Designing a minibinder against a HicB-like antitoxin

The target is the HicB-like antitoxin domain-containing protein from Candidatus Roizmanbacteria.

Target sequence: MKTIITNYQVIIKRDKRTGTDKSAYSSYVPELEISTDGETVEETITNTKKLIKFHLESLLDEGEDIPETTNESFIFDTQIKLQTNKPVRYA

Starting binder: PSYAEIKREQREFYKKVLELAKQGKYDEITALIKEKIETSEQKEFFERALEQFLNHRNGFLSVVKRRLSR

Predicted complex (target, then binder):
Amino acid sequence: MKTIITNYQVIIKRDKRTGTDKSAYSSYVPELEISTDGETVEETITNTKKLIKFHLESLLDEGEDIPETTNESFIFDTQIKLQTNKPVRYA
Amino acid sequence: PSYAEIKREQREFYKKVLELAKQGKYDEITALIKEKIETSEQKEFFERALEQFLNHRNGFLSVVKRRLSR
């Protein structure tokens, strides 16, 4: 028995297109190419962790390699200046 | 069971799940998993699969699709 600690980037976005469903957020794990969702950010994080665990456990069952992260991605906020004479609406 | 036997059973399962999901036959997916829990040597995997499917269907199906896409 051994303990493995792995790290994967998770991207969470508000999912406005499911407006009538209980899922308000979606997640994506680019290194594993899997996704899930939840009603809150916290629930979505929890669901994503459970899904990652399920995926990795099934890979281990098959004797497959666990994908390694390289931490070579970057996330930043950007500022965009836009000049317009048109109406502006925010969602 | 060997890794090859485990892999084959899981891949055959994923294929059946994806086909049933394309047809909207979600109750049949539940029945399939419950049958595998009773009959397969991979009981623990299918128990985990059932929990994921029942509680986090979209996530479970994303894994199914990923595993079949290589």

All structures and outcomes here are model predictions, and experiments might show otherwise.

Q: Binder residues A49 and F60 both rest against target F54. If we make A49V+F60H, do we lose predicted affinity relative to the reference, our best design so far?

A: Yes, it falls sharply, and no reliable pose emerges. Valine may crowd F54, or histidine may be too polar for it. The starting binder remains the reference.

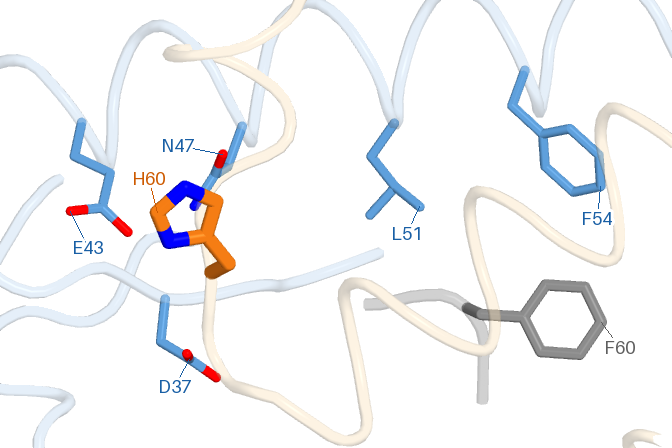
F60H overlaid on the earlier pose near target L51 and F54, with the old side chain gray, the new one orange and target residues blue. In every panel, a dashed line is a polar contact in that particular model; the text goes by what most predictions agree on, which may be fewer bonds.

Q: Binder Y3 lies against target D61, E62 and G63. Does Y3H+F60M, which also changes that F54 contact, make the modelled binder stickier?

A: No, about equally sticky, so the reference stands. H3 hydrogen-bonds to the D61 backbone and covers E62 and G63, while M60 still meets F54. Apparently a nonpolar chain can stand in for the ring at 60.

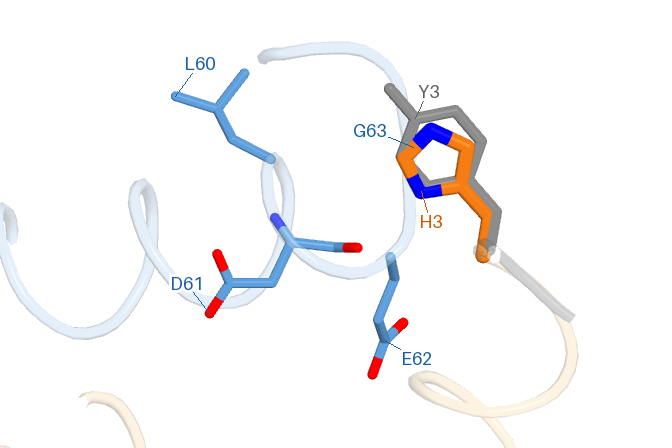
Y3H beside target D61, E62 and G63.

Q: With that same tyrosine replaced, does the Y3E candidate bind more tightly than the reference?

A: No, less tightly in the prediction. E3 touches target E62 and G63 but loses D61. A negative charge probably sits poorly beside two acidic residues.

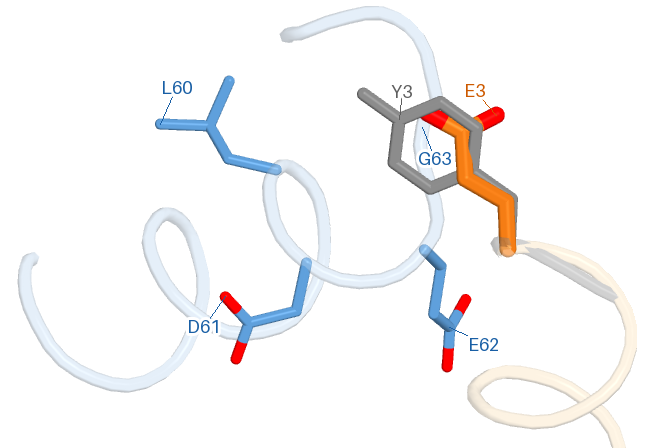
Y3E near target D61, E62 and G63.

Q: Binder S62 touches target S35 and hydrogen-bonds to its backbone. Say we engineer Y3R+S62N, again replacing the tyrosine by the acidic patch. Gain, loss, or no real change?

A: A large predicted loss. R3 touches only target G63 and forms no salt bridge. N62 adds contacts with target I34 and S35, while binder R66 loses its hydrogen bond to the target L32 backbone. Either replacement could be responsible.

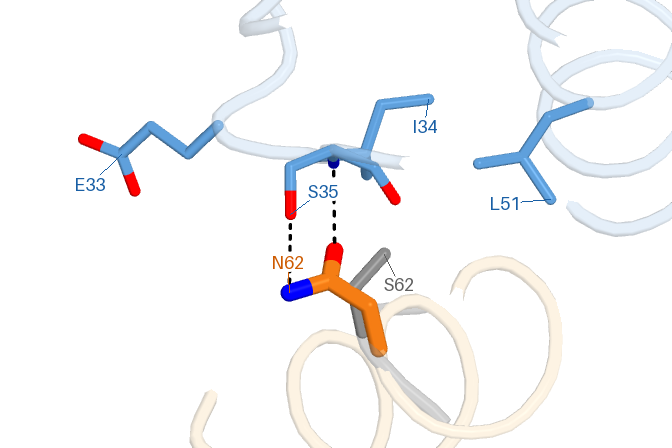
S62N beside target I34 and S35.

Q: Would A49L+S62D, changing the binder's contacts with target F54 and S35, strengthen its grip?

A: No, the computed grip is far weaker, with no dependable pose. Leucine may be too large, or aspartate may be repelled by nearby target E33 and D37.

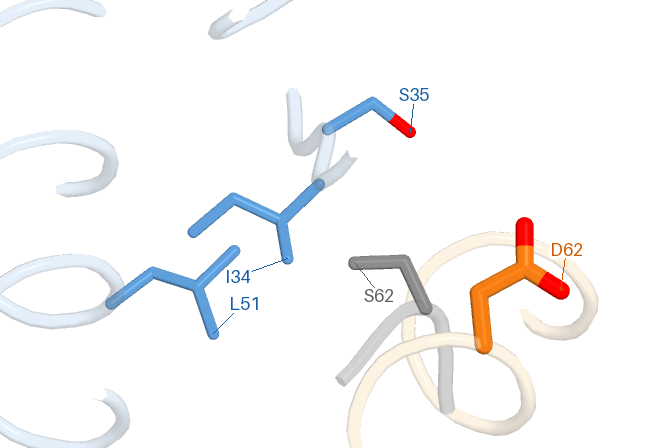
S62D near target I34, S35 and L51.

Q: Binder I6 touches target D61 and E62. Binder R66 lies along target E33 and I34, salt-bridging E33 and hydrogen-bonding to the L32 backbone. If we make I6V+R66L, do we lose affinity?

A: Yes, predicted affinity falls. V6 keeps both contacts, but L66 only grazes the target. That points toward the lost arginine, though the pair does not isolate it.

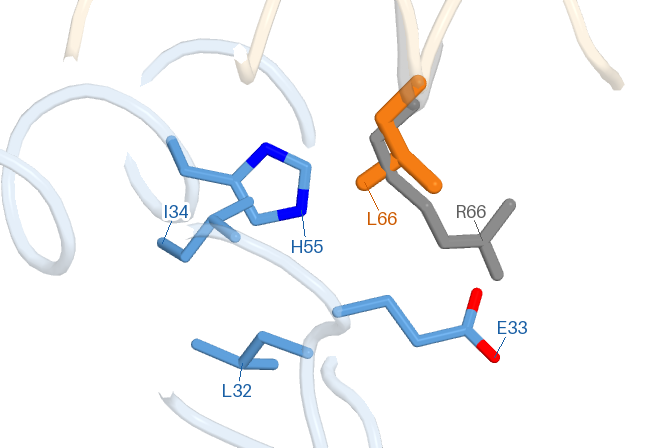
R66L near target L32, E33, I34 and H55.

Q: Binder R67 lies on target H55 and L59, hydrogen-bonds to S58 and salt-bridges E62. Does R67Y make the binder stickier?

A: No, it is predicted to be far less sticky, and its placement becomes uncertain. A rigid ring probably cannot fit and reach these polar partners as a flexible chain can.

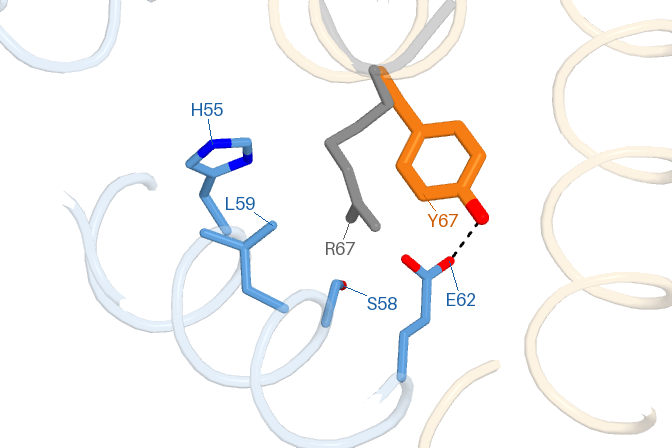
R67Y near target H55, S58, L59 and E62.

Q: Binder Q52 leans on target F54. Does the Q52L candidate bind more tightly than the reference?

A: No, about as tightly in the model, and we keep the reference. L52 also leans on F54, suggesting that this contact does not need glutamine's amide.

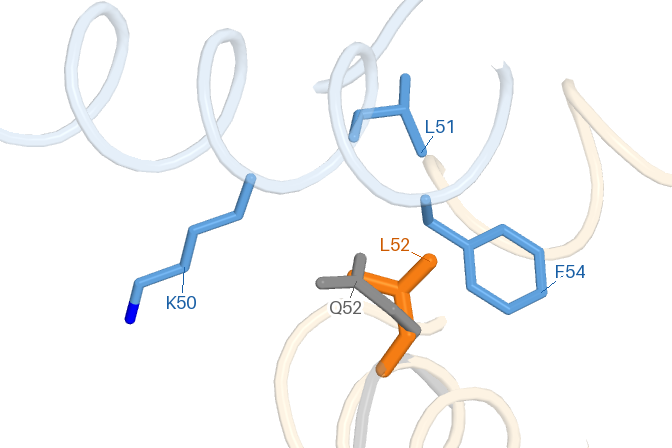
Q52L beside target K50, L51 and F54.

Q: Binder R48 touches target F54 and E57 and salt-bridges E57 and D61. Binder G59 just brushes target S35, T36 and L51. Say we engineer R48Y+G59P. Gain, loss, or no real change?

A: A large predicted loss, without a trustworthy pose. Tyrosine cannot make those salt bridges, and proline may distort the binder's fourth helix. Either could suffice.

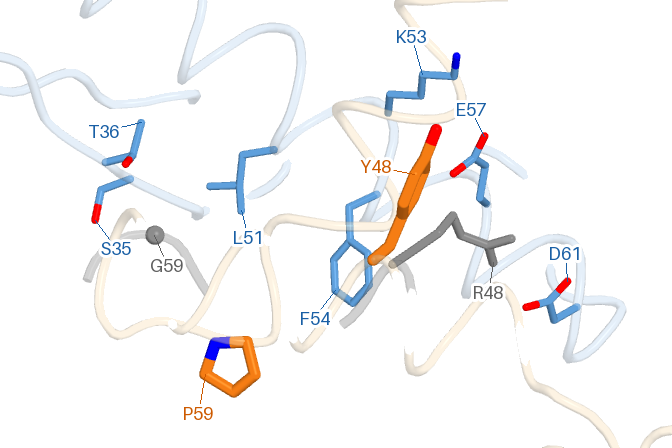
R48Y+G59P overlaid on the earlier pose near target T36, L51, F54, E57 and D61.

Q: Q10, in the binder's first helix, hydrogen-bonds to target D61. Would Q10R strengthen the grip?

A: Yes, it strengthens predicted binding, and this candidate becomes the reference. R10 salt-bridges both D61 and E62 and hydrogen-bonds to target S58, as binder Y14 now does too. A long, positive side chain likely suits the paired acids, outweighing the contacts that binder I6 loses with D61 and binder F45 with S58.

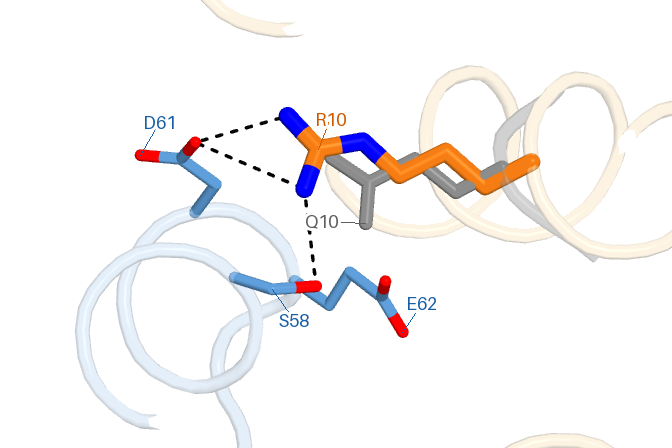
Q10R beside target S58, D61 and E62.

Q: Binder I6 now touches only target E62, next to the R10 salt bridges. If we make I6E+R10M, do we lose affinity?

A: Yes, the computed drop is steep. E6 finds no stable partner, M10 hardly reaches E62, and binder Y3 loses all three of its contacts. Removing a positive charge while adding a negative one probably drives this end of the helix off the acidic patch.

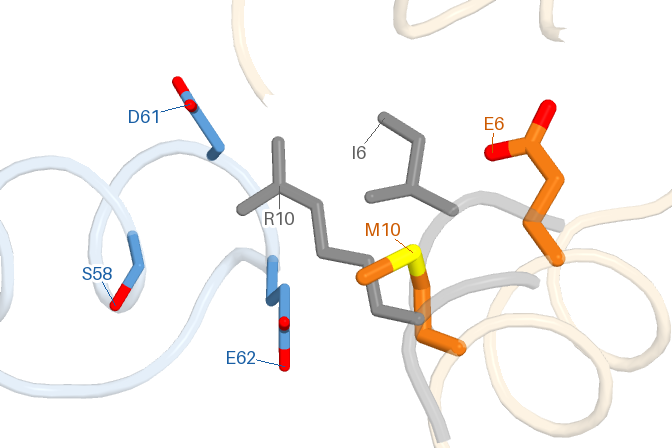
I6E+R10M near target S58, D61 and E62.

Q: Binder R66 still pairs with target E33 and the L32 backbone. Does R66Y make the binder stickier?

A: No, less sticky by prediction. Y66 lies against target L32, E33 and H55 but makes neither the salt bridge nor the hydrogen bond, and binder V63 loses target I34. As with leucine, an uncharged side chain seems a poor match for this acidic edge.

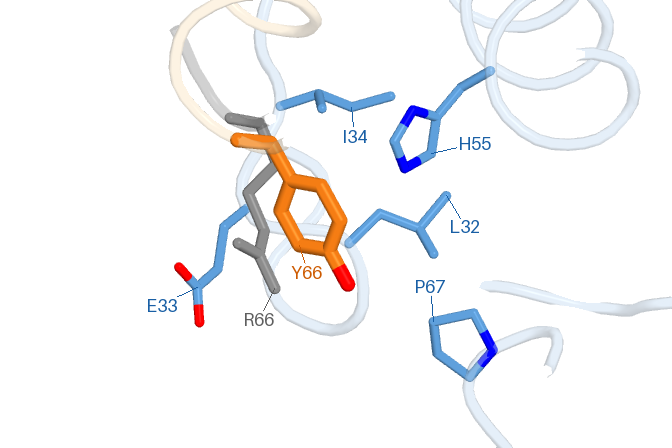
R66Y beside target L32, E33 and H55.

Q: Binder Y3 covers target D61, E62 and G63 in the reference. Does a candidate with Y3H alone bind more tightly?

A: No, modelled binding is about as tight, so tyrosine stays. H3 hydrogen-bonds to the backbone at D61 and G63 and touches E62 and G63. Either ring appears to serve, and the added bonds bring no clear benefit.

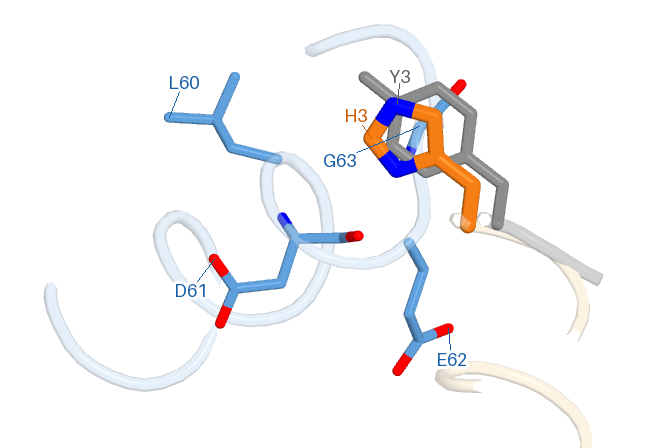
Y3H beside target D61, E62 and G63.

Q: Say we engineer A49G+F60E, at the two binder positions flanking target F54. Gain, loss, or no real change?

A: A large loss in the prediction, with no convincing pose. Glycine removes a methyl contact and may loosen the third helix, while glutamate brings charge to a nonpolar surface. Their shares cannot be separated.

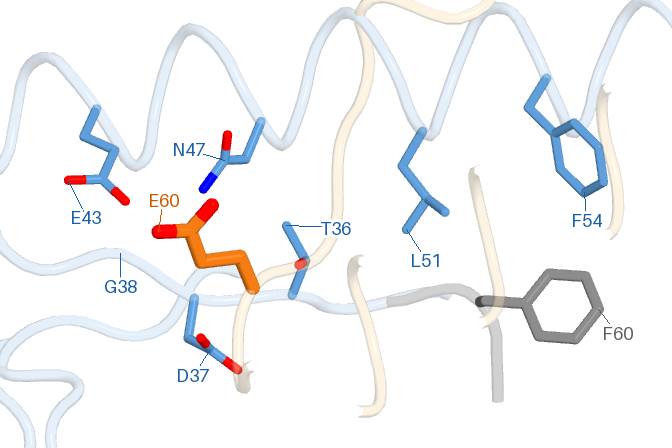
F60E overlaid on the earlier pose near target D37, L51 and F54.

Q: Binder Q52 touches target F54, and binder R67 now holds only its salt bridge to target E62. Would Q52I+R67Q strengthen the grip?

A: Yes, predicted binding strengthens, and both replacements join R10 in the reference. I52 stays on F54. Q67 touches target H55 and hydrogen-bonds to S58 and E62, while binder R70 gains a salt bridge to target E64. With R10 already serving E62, a neutral polar chain may fit better at 67, but neither replacement is tested alone.

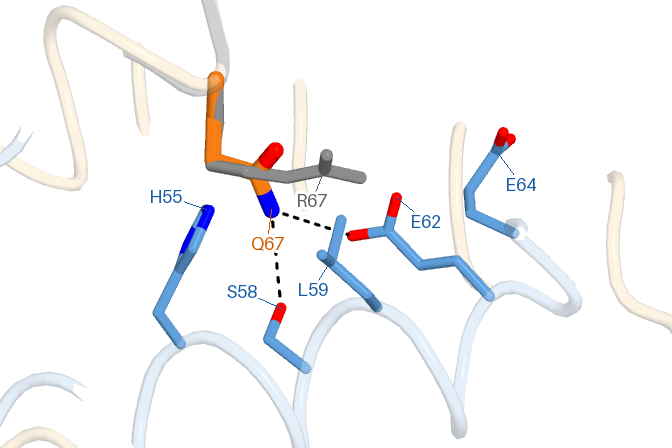
R67Q beside target H55, S58 and E62.

Q: Binder G59 makes only glancing contact with target S35, T36 and L51. If we make G59A, do we lose affinity?

A: Yes, predicted affinity falls sharply, so glycine stays. A59 presses on T36 and L51, while binder N58 loses its hydrogen bond to target D37 and binder S62 no longer lies snugly against S35. Even a methyl group seems to wedge the surfaces apart.

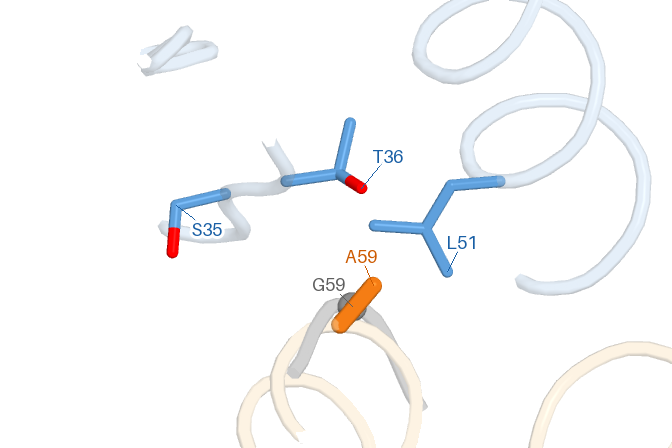
G59A beside target S35, T36 and L51.

The best design overall carries Q10R+Q52I+R67Q. It is predicted to bind far better than the start, with a confidently modelled interface.

Final binder: PSYAEIKRERREFYKKVLELAKQGKYDEITALIKEKIETSEQKEFFERALEIFLNHRNGFLSVVKRQLSR

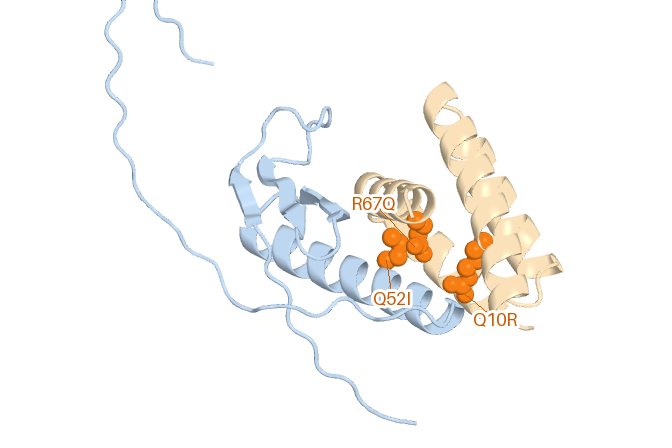
The final complex, with the target pale blue, the binder pale orange and the changed side chains as orange spheres.

So what does this target want? The predictions favor a largely nonpolar cradle around target F54, built from binder F45, A49, I52, F60 and V63. Leucine at 52 and methionine at 60 appear tolerable. Every candidate that changes A49 fares badly, though always with a second replacement.

Around the target's acidic E57, D61, E62 and E64, the predictions favor positive binder side chains at 7, 10, 48 and 70, with arginine at 10 the best-supported gain. Position 3 suits tyrosine or histidine, and 67 a flexible polar chain such as glutamine.

Along the target strand from E33 to D37, they favor keeping binder N58, G59, S62 and R66. They argue against acids facing the acidic patch, tyrosine at 66 or 67, and any side chain at 59, where the binder seems to need empty space.